Reading the interface between a nanobody and a PIN family toxin

The surface this nanobody covers is mostly helical, with a hydrophobic patch, a short loop offering exposed backbone, and a stretch where glutamates flank aromatic side chains. It belongs to a putative PIN family toxin component of a bacterial toxin-antitoxin system.

Target sequence: MGSVKVRSVVIDTNVLVSALLFGGVPGKLIPLWKGRMIRPKASKEIIDEYLRVLAYPKLQLSEEEINFLLYYEILPYFEIVRIKEGPTLVVKDPSDDKFIRCAQAAGARIIISGDQHLLKLSPYLKIQILSPSDFLAQQERA

Starting nanobody: QVQLQESGGGLVQAGGSLRLSCAASGSTINDGLTGWYRQAPGKQREFVAISRVVSEFEAGSVKGRFTISRDNAKNTVYLQMNSLEPEDTAVYYCNVIEDWQIYWGQGTQVTVSA

Here is the predicted structure of the unmutated complex.
Amino acid sequence: MGSVKVRSVVIDTNVLVSALLFGGVPGKLIPLWKGRMIRPKASKEIIDEYLRVLAYPKLQLSEEEINFLLYYEILPYFEIVRIKEGPTLVVKDPSDDKFIRCAQAAGARIIISGDQHLLKLSPYLKIQILSPSDFLAQQERA
Amino acid sequence: QVQLQESGGGLVQAGGSLRLSCAASGSTINDGLTGWYRQAPGKQREFVAISRVVSEFEAGSVKGRFTISRDNAKNTVYLQMNSLEPEDTAVYYCNVIEDWQIYWGQGTQVTVSA
């Protein structure tokens, strides 16, 4: 039996935080990356956003808890890539450019997102942009 | 709507053990982040332990003495407390985070006598 191809993915911030904190459908991604069945990719800019959102006061996470999530749940499984600056890609929400740039830099063909501005761009060149549920349905059939 | 009910608190002598339970209803705890916190009189609520699926982390002040665990089939989170000290006296709360909101239980009193 041949090896199963492991897909590289970029995970948007709300999906990442929902997976870690709330579970549910996004939470099903965590066994996949911990089991090395997908390869999450991030840039420094993406990691910085993850931390900023985890630090929102309404979530009431202590610094100790945020460090646990970063060093035990994220960094051991995520590959950090460098991105290059360029022209605005997502006109209606330029802050989302980082996910597309990261996918391009990492050679990842999938962005997992619930953001309608990103989802409407799919496909972006060779990159599919999928909701967590659509990605998981694809992953189960493969 | 999520509801949490802690149980298992009580009075125990120093060096003793207790096991706290946190039963959830109105939602499943799934693979989300859940935790135990405590609040002694006159102090702020402080972190004790958190669990994320097979990943557990206990605060340094209780590491080696307290262990968090979960039983997803029973929708319940546990805190095993060993080698209890009078300084562990507090109301213990569990929480879950769902849909960008944090939900707390009513708390269970743990009192450790010298």
């Amino acid at each position: 039996m041949g090896s199963v191809k492991v897909r590289s993915v970029v995970i948007d911030t709300n999906v990442l935080v929902s997976a870690l904190l709330f579970g549910g459908v996004p939470g099903k991604l965590i066994p996949l990356w911990k089991g090395r069945m997908i390869r999450p990719k991030a840039s420094k800019e993406i990691i910085d956003e993850y931390l900023r959102v985890l630090a929102y006061p309404k979530l009431q996470l202590s610094e100790e808890e945020i460090n646990f999530l970063l060093y035990y749940e994220i960094l051991p499984y995520f590959e950090i890539v460098r991105i290059k600056e360029g022209p605005t890609l997502v006109v209606k929400d330029p802050s989302d450019d980082k996910f597309i740039r990261c996918a391009q830099a990492a050679g990842a063909r999938i962005i997992i997102s619930g953001d309608q501005h990103l989802l409407k761009l799919s496909p972006y060149l060779k990159i599919q942009i999928l909701s967590p549920s659509d990605f998981l349905a694809q992953q189960e059939r493969a | 709507q999520v509801q949490l009910q802690e149980s298992g608190g009580g009075l125990v002598q120093a060096g003793g053990s207790l096991r706290l339970s946190c039963a959830a209803s109105g939602s499943t705890i799934n693979d989300g982040l859940t935790g135990w916190y405590r609040q002694a009189p006159g102090k702020q609520r402080e972190f004790v332990a958190i669990s994320r699926v097979v990943s557990e982390f206990e605060a340094g002040s209780v590491k080696g003495r307290f262990t968090i665990s979960r039983d997803n089939a029973k929708n319940t989170v546990y805190l095993q407390m060993n080698s209890l000290e009078p300084e562990d006296t507090a109301v213990y709360y569990c929480n879950v985070i769902e849909d960008w909101q944090i939900y707390w239980g009513q708390g269970t009193q743990v009192t450790v006598s010298a």

All structures and outcomes here are computed predictions, and none has been confirmed by experiment. Numbering is sequential along each chain, not by an antibody scheme. Swaps are always in the binder, whose binding loops are CDR1, CDR2 and CDR3.

1. Q: What does G32W in CDR1 do to the starting design? A: It brings a large predicted loss. Glycine sits at the very edge of target residues L20 to G23, and with tryptophan the binder cannot be placed reliably. The loop may need glycine's small size or backbone freedom.

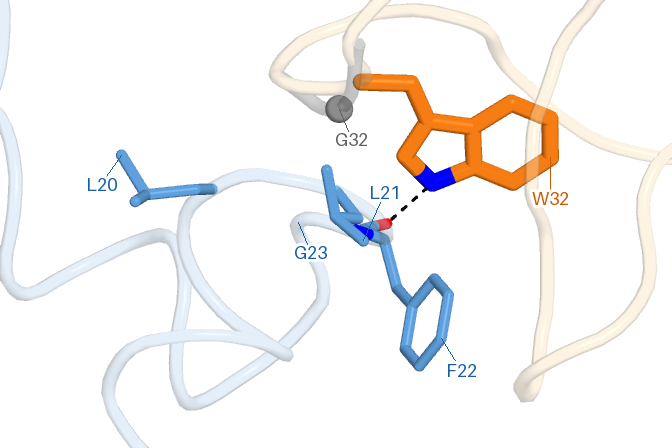
G32W beside target L20, L21, F22 and G23, with the old side chain gray, the new one orange and target residues blue. These views use one predicted model apiece and draw its polar contacts as dashes; the discussion ignores those that don't recur across predictions.

2. Q: How does I102K in CDR3 fare? A: It comes out far ahead in the prediction and becomes the running best. Isoleucine only rests against target Q60. Lysine touches L59 too, hydrogen-bonds with the backbone of target K58 and Q60, and forms a salt bridge with target E65. Binder Y37 also gains bonds to that loop's backbone, suggesting that a polar residue seats this edge better.

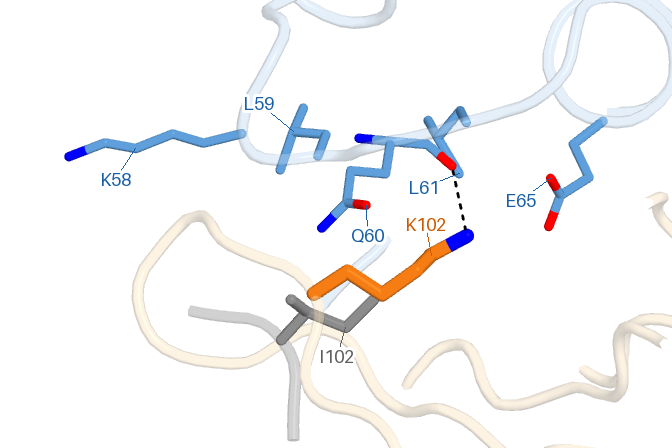
I102K with target K58, L59, Q60 and E65.

3. Q: What follows from D31V/L33I in CDR1? A: The predicted effect is strongly negative. Valine cannot make aspartate's hydrogen bond to the backbone of target G24, while isoleucine keeps leucine's contacts with target L21. The missing bond may matter, or two beta-branched residues may strain the loop.

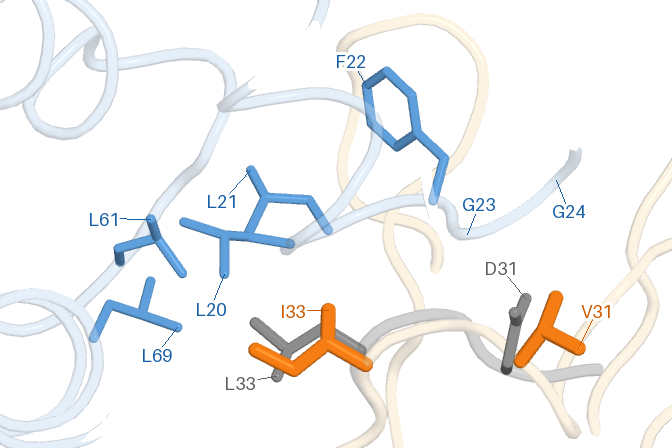
D31V/L33I near target L21, G23 and G24.

4. Q: And G32L/L33R, in the same loop? A: This pair is expected to hurt badly. Binder L33 had lain against target L21, their backbones hydrogen-bonded, but now no dependable binding arrangement emerges. Crowding at 32 and a charge beside a hydrophobic patch are both plausible causes.

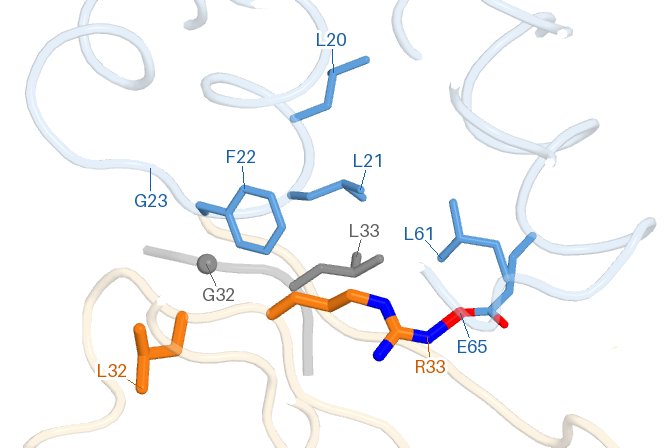
G32L/L33R beside target L20, L21 and F22.

5. Q: Where does L33A/I97Y, spanning CDR1 and CDR3, land? A: It gives a predicted gain and is carried forward. Alanine preserves the backbone bond and packing with target L21. Tyrosine keeps isoleucine's contacts with target L21, F22 and L61, and adds packing and a hydrogen bond to the backbone at L59. The ring may fill this patch better, though either swap could be responsible. The gain comes even though binder K102 loses its salt bridge.

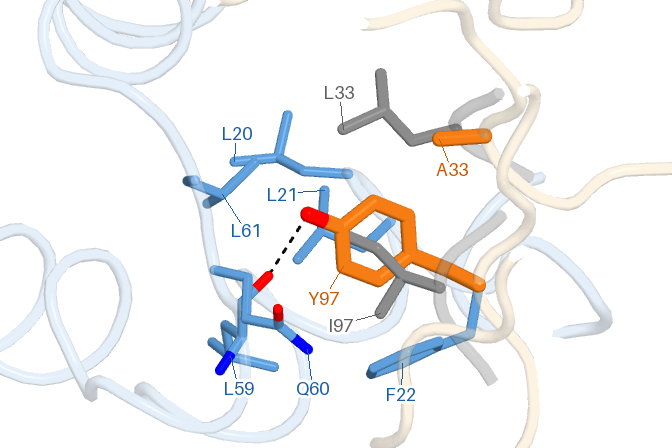
L33A/I97Y among target L21, F22, L59 and L61.

6. Q: What does R52G/S55N do in CDR2? A: The prediction is about level, so the running best stays. Arginine's salt bridge to target E73 and bond to the target L20 backbone disappear. Asparagine bonds to E73 as serine did, and the binder backbone at 53 to 55 now does so too, perhaps compensating.

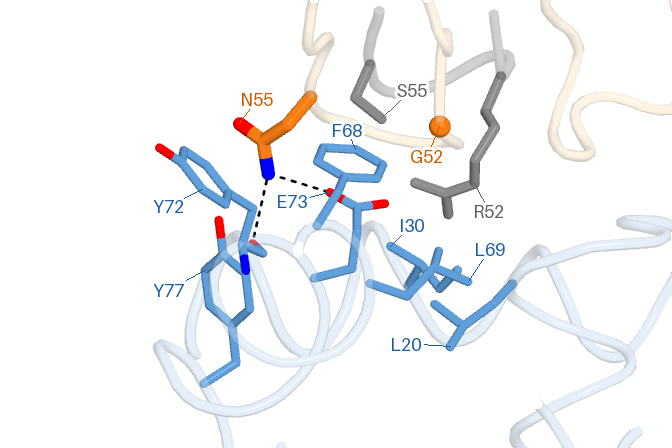
R52G/S55N with target L20, F68, Y72 and E73.

7. Q: How about D31L/E98T, in CDR1 and CDR3? A: The design falls behind in the prediction. Leucine gives up aspartate's contacts with target G23 and G24, while position 98 only grazes target F22 either way. This again hints that binder D31 is useful, without isolating it.

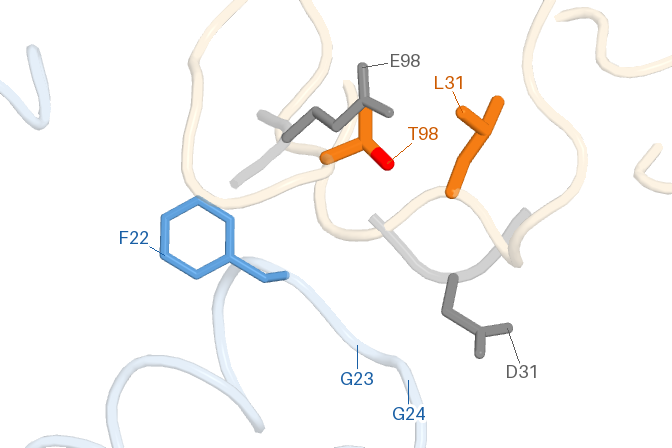
D31L/E98T near target F22, G23 and G24.

8. Q: What happens when E56Q removes a charge from CDR2? A: The predicted effect is neutral, and the swap is dropped. Both side chains merely brush target F68, so the charge probably has little to act on.

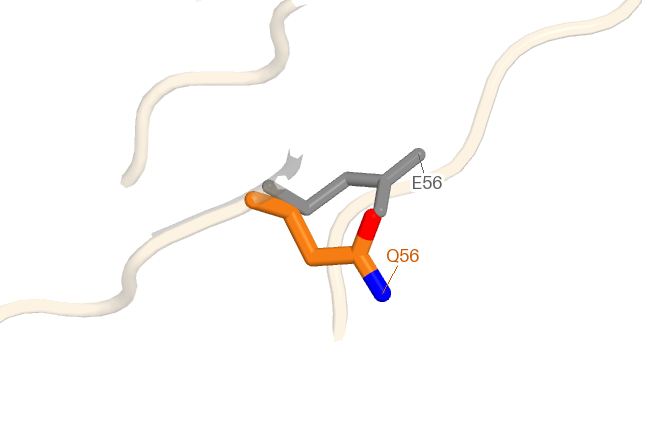
E56Q, with no target residue near enough to draw.

9. Q: What comes of A33F/W100L, in CDR1 and CDR3? A: A large loss is predicted. Tryptophan had spread across target N14, V17, F22, V53 and L59; leucine retains only F22 and L59 of these. Phenylalanine at 33 loses the backbone bond to target L21 and lies against L61, E65, F68 and L69 instead. Redistributing the bulk seems to shift the binder.

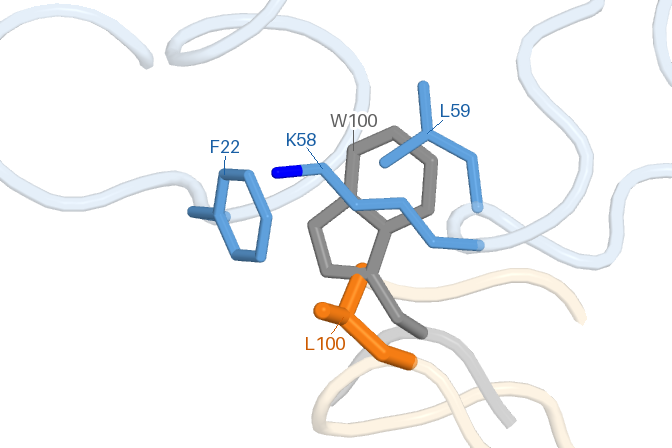
W100L with target F22, K58 and L59, the old binder overlaid on the new pose.

10. Q: How does V53G/F57Y in CDR2 compare? A: It is expected to help, and becomes the running best. Tyrosine keeps the ring's packing against target E64 and F68 and adds a hydrogen bond to E64. Binder position 53 has no lasting contact before or after, but glycine may let the loop adjust, as binder R52 now reaches target I30 and binder S55 bonds to target K34.

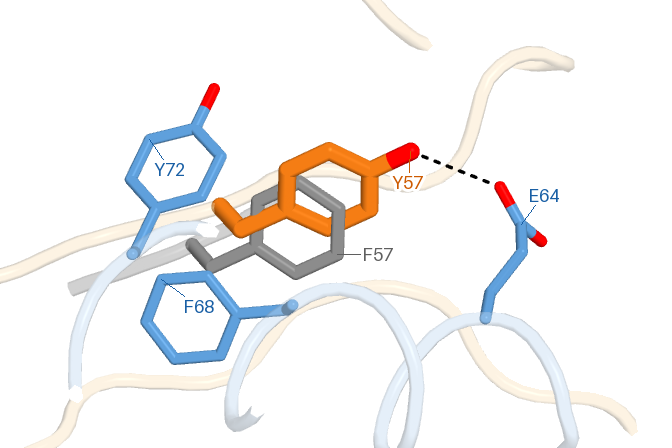
F57Y beside target E64, F68 and Y72.

11. Q: What if Y57F takes the hydroxyl away again? A: Little changes in the prediction, and tyrosine is retained. Phenylalanine loses target E64 but still lies against F68. The hydrogen bond therefore looks dispensable, suggesting that V53G contributed to the preceding gain.

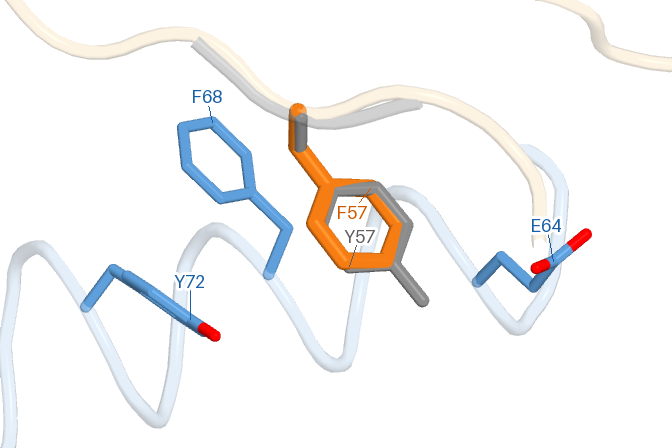
Y57F beside target E64, F68 and Y72.

12. Q: What is the effect of S55L/Y97R, in CDR2 and CDR3? A: It comes out far behind in the prediction. Leucine cannot form serine's hydrogen bonds to target K34 and E73. Arginine keeps the bond to the target L59 backbone but loses tyrosine's packing with L59 and L61. A greasy group at a polar site, a charge at a greasy one, or both may be to blame.

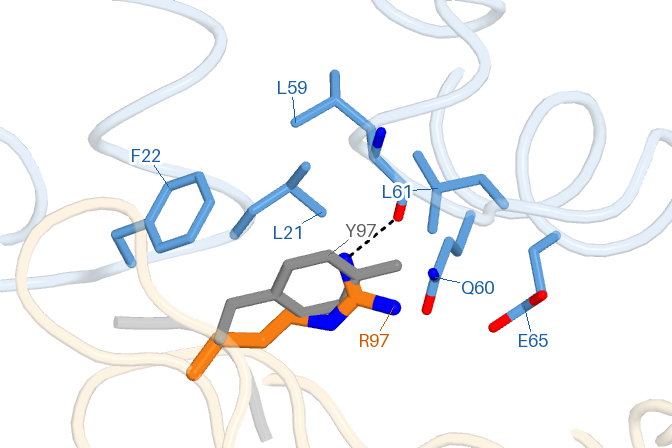
Y97R among target L21, F22, L59 and L61.

13. Q: Where does A33S in CDR1 leave things? A: The prediction is roughly a tie, and alanine stays. Serine keeps the contacts with target L21 and adds bonds to the L20 backbone. These may only repay the cost of taking a hydroxyl out of water.

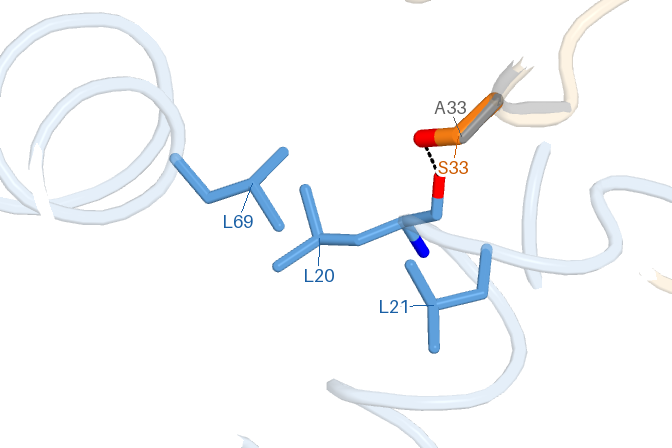
A33S near target L20, L21 and L69.

14. Q: How does Y57P in CDR2 turn out? A: Its predicted effect is sharply negative. Proline gives up the ring's packing against target E64 and F68, and binder S55 loses its bond to target E73. Since phenylalanine is tolerated, the likely cause is the missing aromatic ring or proline's constrained backbone.

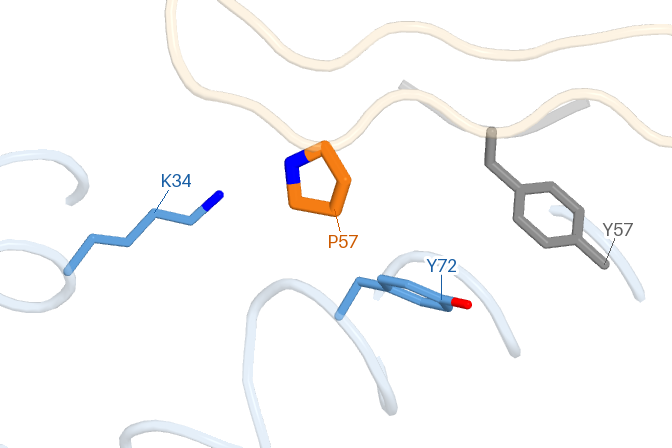
Y57P with target K34 and Y72, the old binder overlaid on the new pose.

15. Q: What does Y97F/K102T do in CDR3? A: No clear difference is predicted, and neither swap is kept. Phenylalanine covers the same hydrophobic residues without tyrosine's hydrogen bond. Threonine bonds to the backbone of target K58 and L59, where lysine used Q60. A positive charge at 102 thus appears optional.

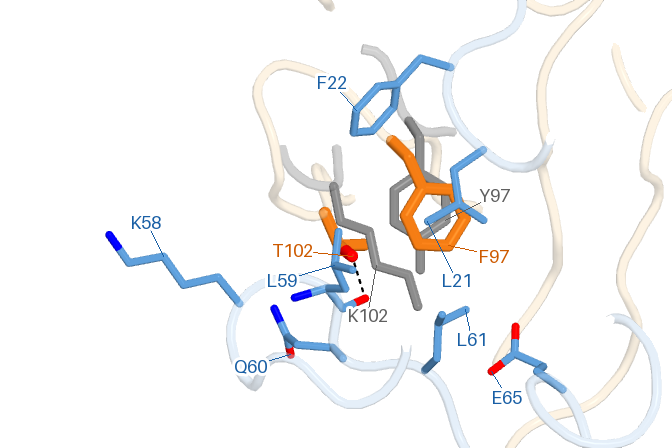
Y97F/K102T with target F22, K58, L59, Q60 and L61.

16. Q: And R52D/S55N in CDR2? A: The pair is expected to hurt greatly. Arginine's salt bridge with target E73 gives way to two neighbouring negative charges, and its packing with target L20, I30 and L69 is gone. Asparagine still bonds to E73 and was tolerated earlier alongside G52, so aspartate is the likelier cause.

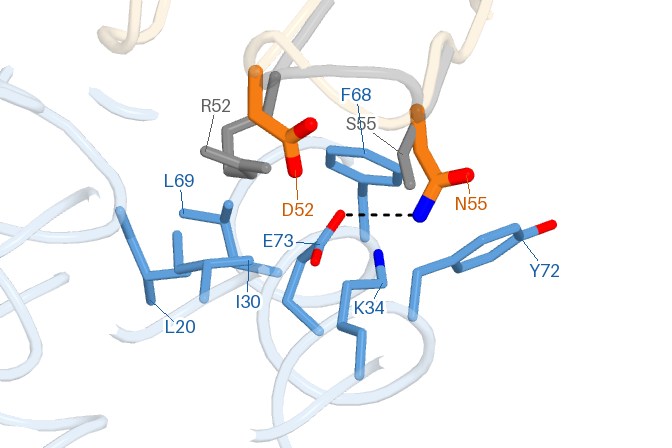
R52D/S55N among target I30, K34, F68 and E73.

17. Q: What does D99F in CDR3 bring? A: The prediction hardly moves, and the swap is left out. Like aspartate, phenylalanine only skims target F22, so its hydrophobic surface probably goes unused.

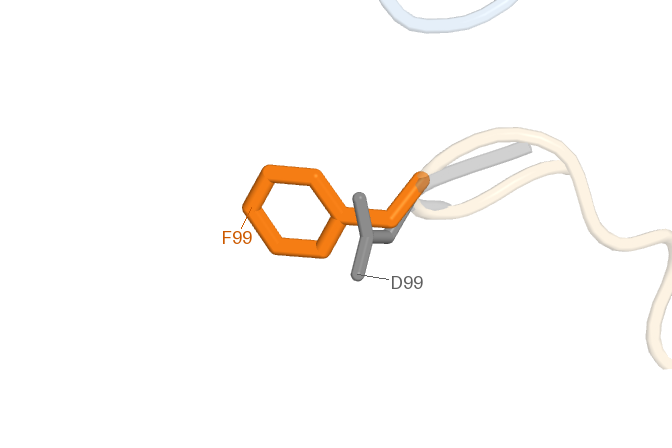
D99F, with no target residue near enough to draw.

The best design overall carries L33A/V53G/F57Y/I97Y/I102K. It comes out far ahead of the start in the prediction, with a confidently modelled interface.

Final nanobody: QVQLQESGGGLVQAGGSLRLSCAASGSTINDGATGWYRQAPGKQREFVAISRGVSEYEAGSVKGRFTISRDNAKNTVYLQMNSLEPEDTAVYYCNVYEDWQKYWGQGTQVTVSA

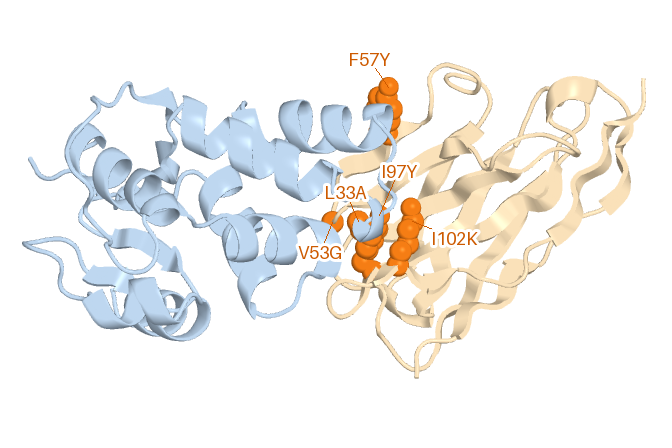
The final complex, with the target pale blue, the binder pale orange and side chains that differ from the start as orange spheres.

At the target's hydrophobic patch around L21, F22, L59 and L61, the predictions favor an aromatic ring at binder position 97, tryptophan at 100, and a small residue at 33 that keeps its backbone bond to target L21. Much of that evidence comes from paired swaps. The clearest single gain is at binder 102, which appears to want a polar residue able to bond with the target loop's backbone.

Along the target helix from E64 to E73, the favored binder has tyrosine or phenylalanine at 57, a hydrogen-bonding side chain at 55 and probably glycine at 53. Binder R52 pairs with target E73, though other bonds may stand in for it. Binder Y37, F47 and I50 also line this helix but are never varied.

The predictions argue against bulk at binder 32, proline at 57 and a negative charge at 52. Designs with a hydrophobic residue at 31 or 55, or arginine at 33 or 97, also fall behind, though always with a second swap. An extra hydrogen bond alone does not guarantee a predicted gain.